# Substitutions in a Minibinder Against a Saprospiraceae Lipoprotein

The target was a lipoprotein from a Saprospiraceae bacterium, possibly a single domain of it. Its site consisted mainly of loops and short helical stretches, mixing hydrophobic side chains with polar and charged ones.

Target sequence: MKLHNLFILVILITGCSKNVQQTDWKIGEGMEFYLTELPVSHSYSVDYSKLDLDLIPLEDTPVIRYNDIKKYFKKDHTLELNITNDKILFGQTGINGKMFVVTLDKNPVYCGFYWPVYSSAICNYVFLQFPLLTDGMQTSDKINLILANTGVPDPRAHSGLMDRLKADDKLIE

Starting binder, 69 residues: NLEKKKKELQELEKTHQELQDQLFFYLVKAKDDDDDDDDIKATIFILFINLKKISTQMQKLDREIRQQQ

This is the structural model for those sequences.
Amino acid sequence: MKLHNLFILVILITGCSKNVQQTDWKIGEGMEFYLTELPVSHSYSVDYSKLDLDLIPLEDTPVIRYNDIKKYFKKDHTLELNITNDKILFGQTGINGKMFVVTLDKNPVYCGFYWPVYSSAICNYVFLQFPLLTDGMQTSDKINLILANTGVPDPRAHSGLMDRLKADDKLIE
Amino acid sequence: NLEKKKKELQELEKTHQELQDQLFFYLVKAKDDDDDDDDIKATIFILFINLKKISTQMQKLDREIRQQQ
């Protein structure tokens, strides 16, 4: 008698709440941004779409967690965050930036470069910039993943990432 | 003496760039090679070790230069 009622309760619990709105993802879940354990800078001679990213050691904790990502705008690859950009700890870098790796459930998807706004060098792949805080500058809850037009397939459009963002109610079409 | 340390840092930066270029070459080669060549993976790990060692030397030397300025 009680097993039948327990089975119905389990179905209702799984159907009503858990798949629609998870808001507390662990480190290693969803879309995350990791610095590499060895900081490396951009080089113009490399086709970054062809790197074996699985062989690149990453830092243990991401600089952007999935919980930090409120919305992802597919049209321009802008992230709206739950935190301001001054809380994202990419650290110091020279004019050729430093590599980060975008992961899905800790699996590398593509790399890009954190690029300082004072750099006159040109990144030939994916990059993001935070302005240095100066007089009159405000912190922002938005970052834009920029792809320099190199004729390579756009790694930001990865279907696994887009499907996951949609499933977790973070994707804006 | 300060000028010599700055030149040594510059040489380390050049070596670091050369090893980093080699690292990227082998990271591309590892993806192109279907056979999972253990020699390529071993070379990649050695390059990471050497780059980490050089980065530590560069950081130490940079601190010494800043202390003398």
């Amino acid at each position: 008698m009680k097993l039948h009622n327990l089975f119905i309760l389990v179905i209702l619990i799984t159907g009503c709440s858990k798949n629609v709105q998870q808001t507390d993802w662990k480190i290693g879940e969803g879309m995350e941004f990791y610095l590499t354990e060895l900081p490396v800078s951009h080089s113009y001679s490399v086709d970054y779409s062809k790197l074996d990213l699985d062989l690149i050691p990453l830092e243990d904790t991401p600089v952007i967690r999935y919980n930090d990502i409120k919305k992802y705008f597919k049209k321009d690859h802008t992230l709206e965050l739950n935190i301001t950009n001054d809380k994202i700890l990419f650290g110091q870098t020279g004019i050729n930036g430093k590599m980060f790796v975008v992961t899905l459930d800790k699996n590398p998807v593509y790399c890009g470069f954190y690029w300082p706004v004072y750099s006159s060098a040109i990144c030939n792949y994916v990059f993001l910039q935070f302005p240095l805080l100066t007089d009159g500058m405000q912190t922002s809850d938005k970052i834009n993943l920029i792809l320099a037009n190199t004729g390579v397939p756009d790694p930001r459009a990865h279907s696994g990432l887009m499907d996951r963002l949609k499933a977790d109610d973070k994707l804006i079409e | 003496n300060l000028e010599k340390k700055k030149k040594e840092l510059q040489e380390l930066e050049k070596t670091h760039q050369e090893l980093q270029d080699q690292l990227f070459f082998y990271l591309v080669k590892a993806k192109d090679d279907d056979d999972d060549d253990d020699d390529i993976k071993a070379t990649i790990f050695i390059l990471f070790i050497n780059l980490k060692k050089i980065s530590t030397q560069m950081q130490k030397l940079d601190r010494e230069i800043r202390q003398q300025q």

The binder presented two helices to the site, which lay mostly between target Leu38 and Pro57. Each step modified the incumbent, the best design so far. All structures and binding effects described here were computed, not measured.

## 1. p.Leu27Asn and p.Lys31Glu

In helix 1, binder Leu27 rested against target Leu55 and Ile56 and shared a backbone hydrogen bond with Asp52. Binder Lys31 contacted target Lys50, Leu51 and Asp52. Against the incumbent, predicted binding was far weaker.

No reliable pose emerged. Lost hydrophobic packing or repulsion from target Asp52 could have been responsible.

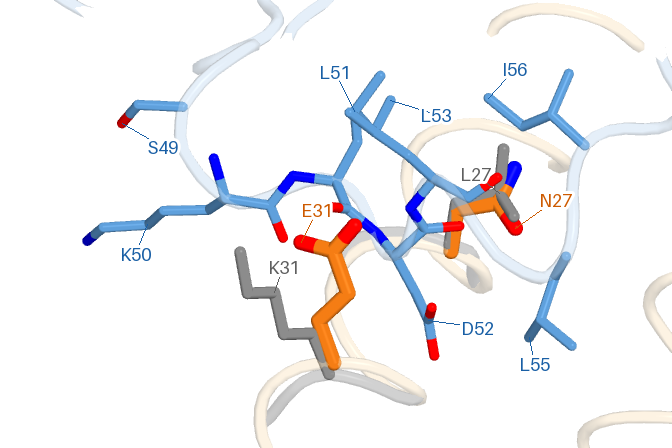
Substitutions p.Leu27Asn and p.Lys31Glu overlaid on the earlier pose, with old side chains gray, new ones orange and target residues, including Asp52 and Leu55, blue. In every panel, a dashed line is a polar contact in that particular model; some don't hold up in repeat predictions, and the text doesn't count them.

## 2. p.Gln20Val and p.Val28Gln

In helix 1, binder Gln20 touched target Val40 and hydrogen-bonded to the Ser41 backbone, while binder Val28 met target Lys50. This variant's modelled binding was much weaker than the incumbent's.

The binder could not be placed with confidence. Valine cannot form glutamine's side-chain hydrogen bonds, although either substitution may have caused the decline.

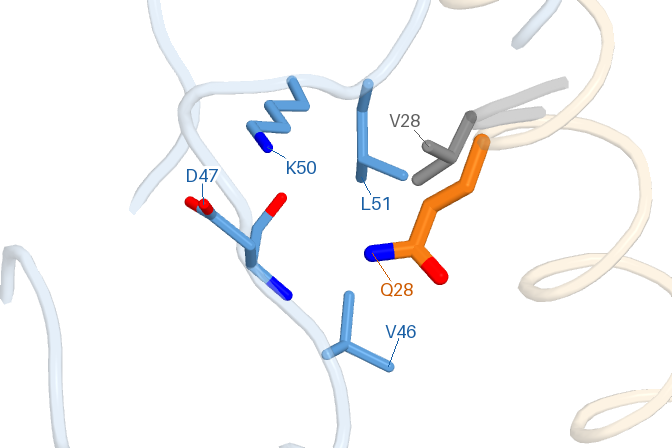
Substitution p.Val28Gln with target Lys50 and Leu51.

## 3. p.Val28Ile

Binder Val28 lay against target Lys50. Evaluation of p.Val28Ile suggested better binding, and the substitution was carried forward.

Ile28 kept that contact and also reached target Leu51. Its extra carbon probably extended the hydrophobic packing while preserving valine's branched shape.

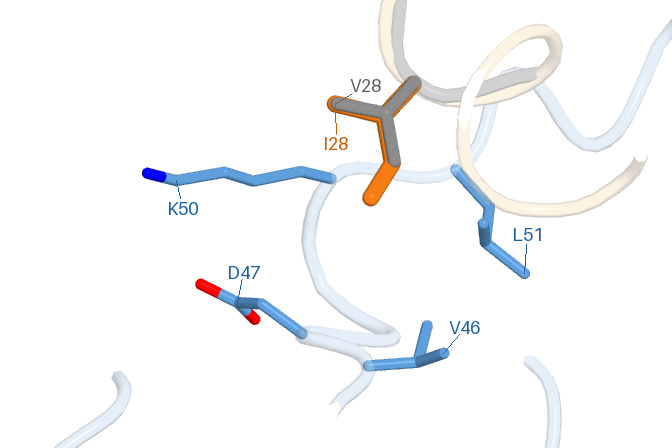
Substitution p.Val28Ile with target Lys50 and Leu51.

## 4. p.Ile28Arg

Binder Ile28 contacted target Lys50 and Leu51. With arginine, predicted binding deteriorated relative to the incumbent.

Arg28 still touched target Lys50 but lost Leu51, which binder Leu27 picked up. The closeness of two positive charges was a likely penalty.

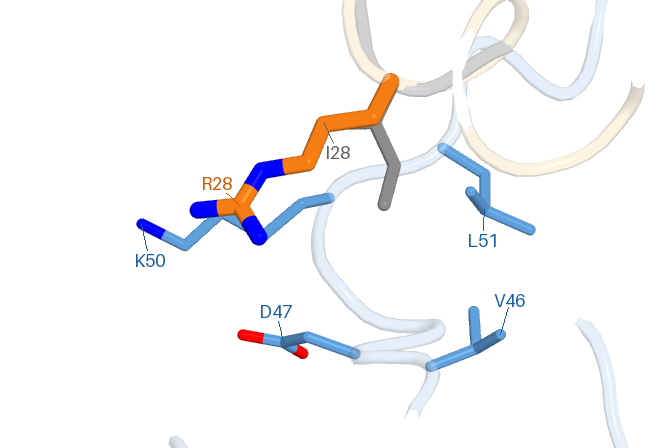
Substitution p.Ile28Arg with target Asp47, Lys50 and Leu51.

## 5. p.Ile28Gln and p.Lys31Met

Binder Ile28 and Lys31 both met target Lys50 and Leu51, and Lys31 also reached target Asp52. For this pair, computed binding became much worse.

Gln28 kept only Leu51, whereas Met31 retained lysine's partners. Added polarity at position 28 or the loss of positive charge near target Asp52 may have mattered.

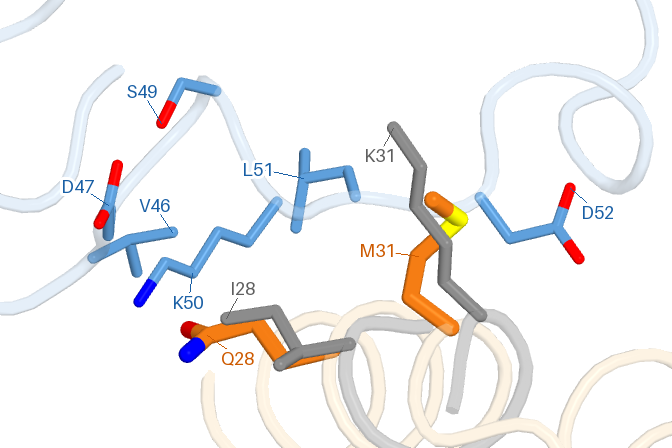
Substitutions p.Ile28Gln and p.Lys31Met with target Lys50, Leu51 and Asp52.

## 6. p.Ile49Lys

Binder Ile49, in helix 2, had no persistent target contact. Compared with the incumbent, predicted binding was about equivalent.

Lys49 also lacked a partner, which probably explained why its charge was tolerated. The incumbent was retained.

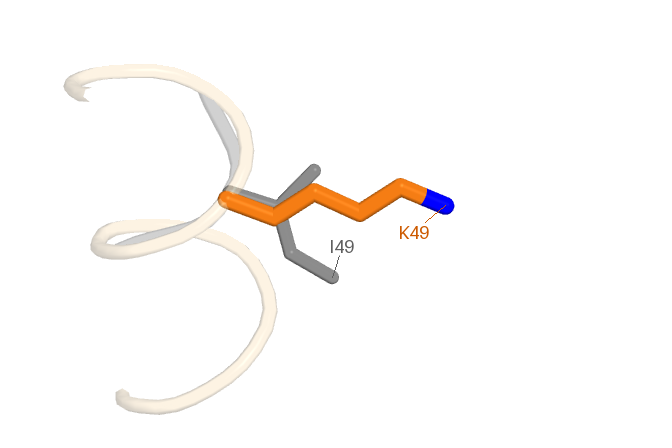
Substitution p.Ile49Lys, with no target residue near enough to draw.

## 7. p.Phe24Val and p.Ile28Lys

Binder Phe24, in helix 1, sat among target Val40, Ser43, Val46, Tyr48, Leu51 and Met99. Binder Ile28 adjoined target Lys50 and Leu51. The variant's expected binding was far weaker than the incumbent's.

No dependable pose was obtained. Valine may have underfilled the largely hydrophobic patch, and lysine may have repelled target Lys50.

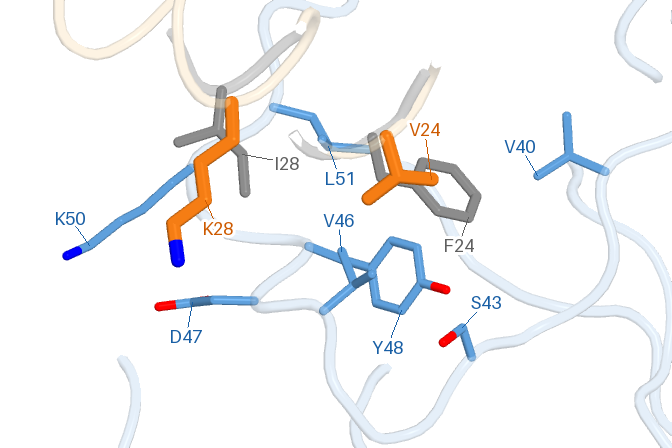
Substitutions p.Phe24Val and p.Ile28Lys with target Val40, Val46, Tyr48, Lys50 and Leu51.

## 8. p.His16Tyr and p.Ser55Tyr

Binder His16, in helix 1, had no stable contact, and Ser55, in helix 2, grazed target Leu38. Modelling suggested better binding, and both substitutions were carried forward.

Tyr16 hydrogen-bonded to the backbone of target Pro39, while Tyr55 lay against target Leu38 and Pro39. Binder Phe24 lost target Met99, and binder Phe48 and Leu51 lost their packing against target Leu38. The larger side chains apparently compensated by reaching this loop, though neither was tested alone.

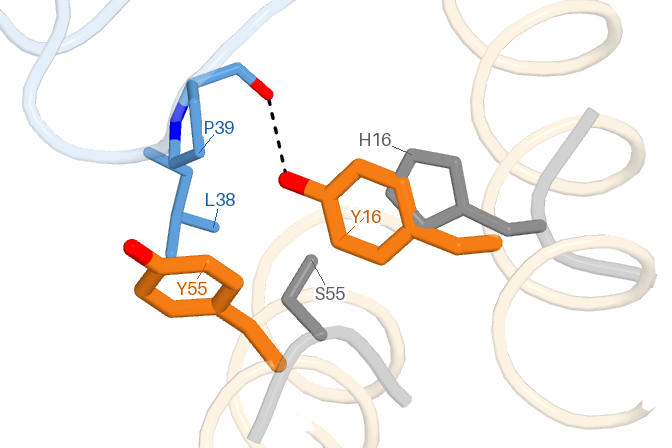
Substitutions p.His16Tyr and p.Ser55Tyr with target Leu38 and Pro39.

## 9. p.Leu51Ile

Binder Leu51, in helix 2, now only brushed target Leu38. With isoleucine, predicted binding deteriorated sharply.

Ile51 packed against Leu38, and binder Phe24 exchanged target Ser43 for Met99. These contacts did not explain so large a decline.

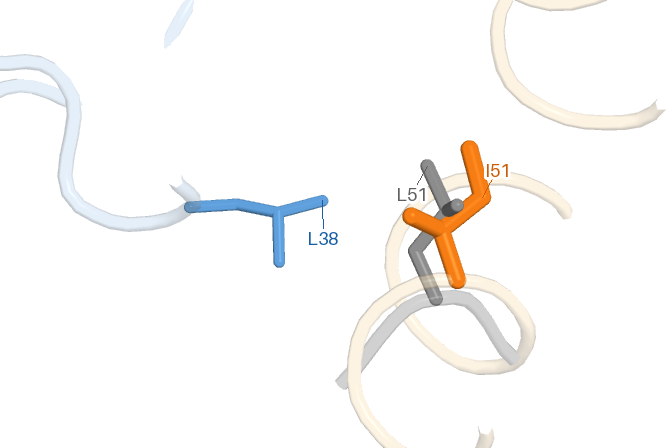
Substitution p.Leu51Ile with target Leu38.

## 10. p.Gln67Ala

Binder Gln67, near the end of helix 2, made no lasting target contact. With alanine, computed binding stayed about where it was.

Ala67 likewise appeared to lie outside the interface, and it was not adopted.

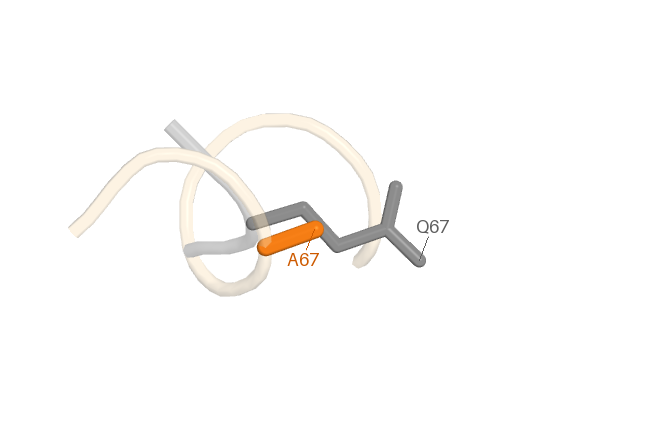
Substitution p.Gln67Ala, with no target residue in drawing range.

## 11. p.Gln20Asn and p.Phe24Thr

Binder Gln20 touched target Val40 and hydrogen-bonded to Ser41. Binder Phe24 contacted target Val40, Ser43, Val46, Tyr48 and Leu51. Against the incumbent, predicted binding was weaker.

Asn20 retained only Val40, and Thr24 only Val46. Both side chains seemed too short to reach their other former partners, but their effects could not be separated.

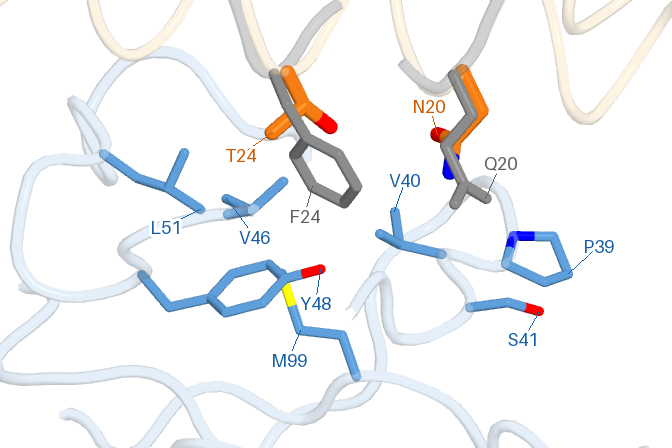
Substitutions p.Gln20Asn and p.Phe24Thr with target Val40, Ser41, Val46 and Tyr48.

## 12. p.Asn50Asp

Binder Asn50, in helix 2, had no consistent target partner. The variant's modelled binding was on par with that of the incumbent, which was kept.

Asp50 gained no contact, so its charge probably had little influence on the interface.

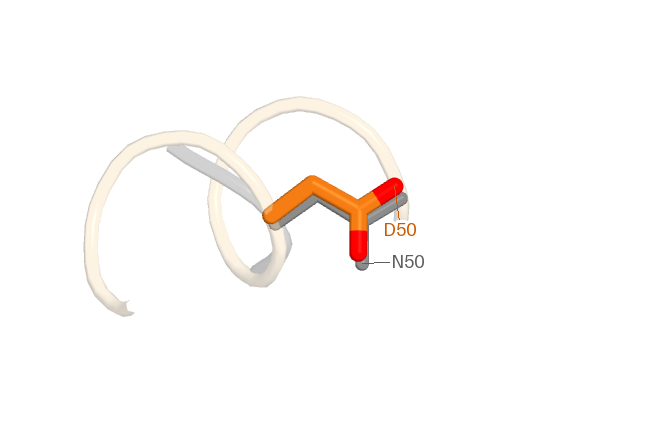
Substitution p.Asn50Asp, with no target residue close enough to show.

## 13. p.Asp21Pro and p.Gln59Glu

Binder Asp21, in helix 1, lightly touched target Ser43, while Gln59, in helix 2, had no regular contact. The calculations suggested poorer binding.

Neither new residue engaged the target steadily, and binder Phe24 traded target Ser43 for Met99. Proline may have distorted helix 1, although a contribution from Glu59 was not excluded.

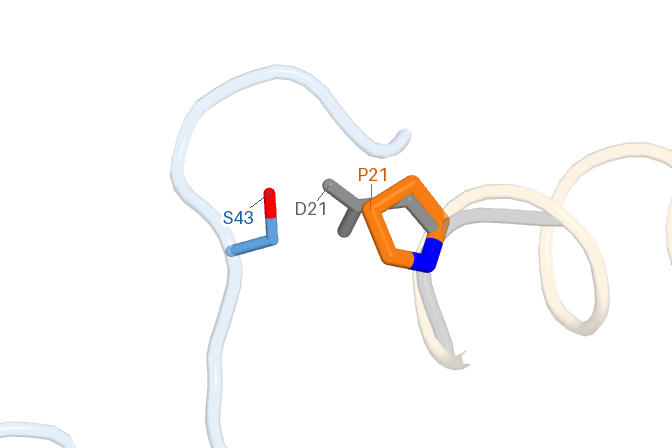
Substitution p.Asp21Pro with target Ser43.

## 14. p.Ala30Leu

Binder Ala30, in helix 1, made marginal contact with target Asp52 and Leu55. With leucine, expected binding fell steeply.

Leu30 only grazed Leu55. Binder Leu27 lost its backbone hydrogen bond to target Asp52, and binder Lys31 and Phe24 lost target Lys50 and Ser43, respectively. Binder Asp21 gained a hydrogen bond to Ser43. The added bulk plausibly shifted the helix on the target.

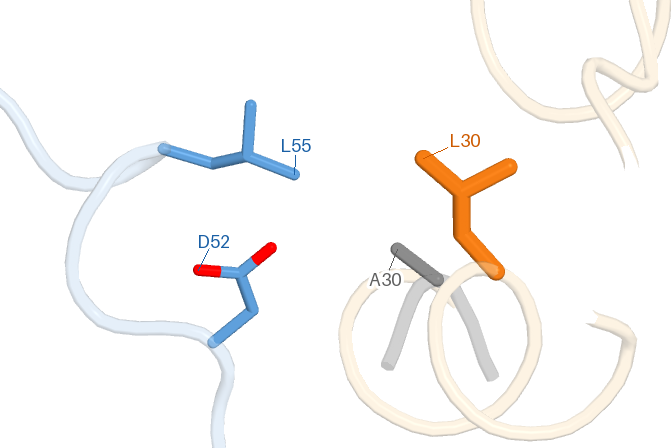
Substitution p.Ala30Leu with target Asp52 and Leu55.

## 15. p.Gln20Met

Binder Gln20 lay against target Val40 and Ser41, hydrogen-bonding to the serine's backbone and side chain. With methionine, predicted binding worsened.

Met20 kept only Val40. Binder Phe24 swapped target Ser43 for Met99, and binder Phe48 regained target Leu38. Methionine has similar reach but no amide, so the missing hydrogen bonds were the likely cause.

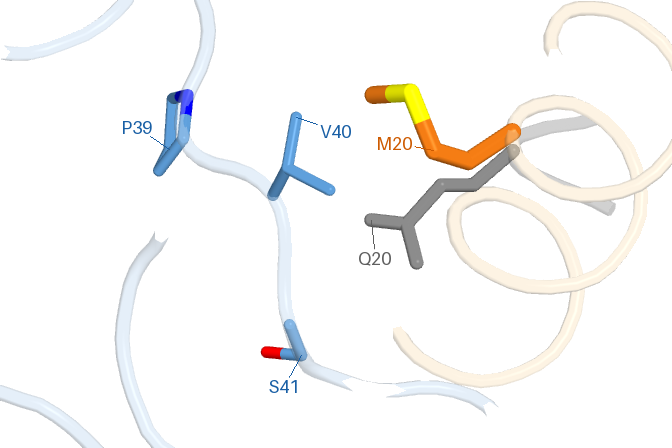
Substitution p.Gln20Met with target Pro39, Val40 and Ser41.

## 16. p.Asp21Ser and p.Phe48Val

Binder Asp21 brushed target Ser43, and binder Phe48, in helix 2, rested on target Pro57. Relative to the incumbent, computed binding was weaker.

Ser21 had no stable contact, while Val48 still met Pro57. Binder Phe24 exchanged target Ser43 for Met99, binder Leu51 regained target Leu38, and binder Lys52 formed a salt bridge with target Glu37. The contacts did not clearly explain the decline, though losing the aromatic ring may have contributed.

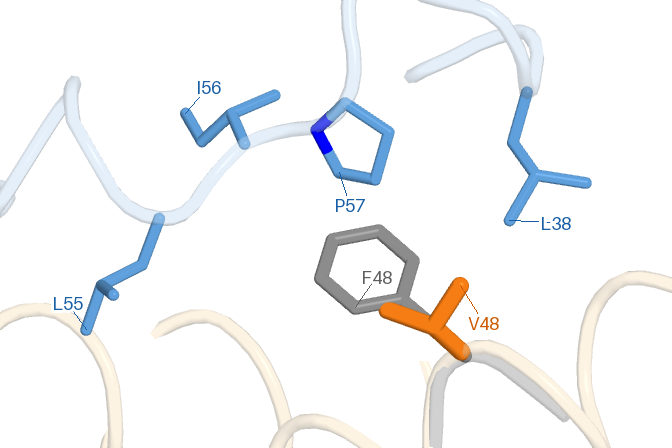
Substitution p.Phe48Val with target Leu38, Leu55, Ile56 and Pro57.

## Final design and target preferences

The best design carried p.Val28Ile, p.His16Tyr and p.Ser55Tyr. It was predicted to bind better than the starting design, through a confidently modelled interface.

Final sequence: NLEKKKKELQELEKTYQELQDQLFFYLIKAKDDDDDDDDIKATIFILFINLKKIYTQMQKLDREIRQQQ

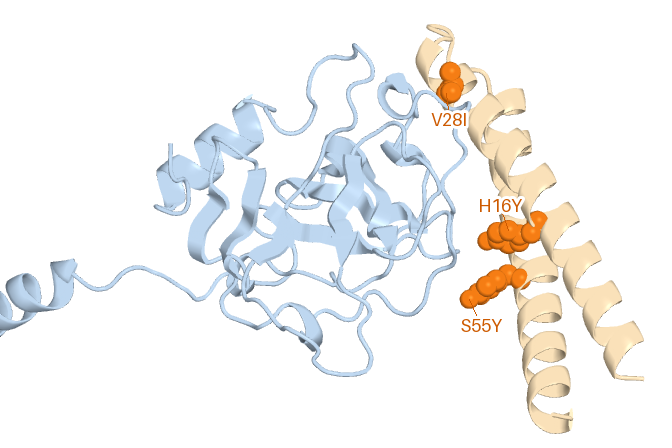
The final complex, with the target pale blue, the binder pale orange and side chains differing from the start as orange spheres.

On binder helix 1, the predictions favored a large aromatic residue at position 24 for the patch around target Val46 and Tyr48, and glutamine at 20 for hydrogen bonding to target Ser41. They preferred isoleucine at 28 against target Lys50 and Leu51, and supported keeping binder Leu27 and Lys31 near target Asp52. Binder Tyr16 and Tyr55 together engaged the loop at target Leu38 and Pro39, while binder Phe48 and Lys52 met target Pro57 and Leu38, respectively. Among these positions, only 20 and 28 were tested singly.

Substitutions at binder positions 49, 50 and 67 made little predicted difference. The predictions favored avoiding positive charge at 28, added bulk at 30, isoleucine at 51 and a nonpolar residue at 20. Less directly, paired substitutions argued against small side chains at 24 or 48 and proline within helix 1.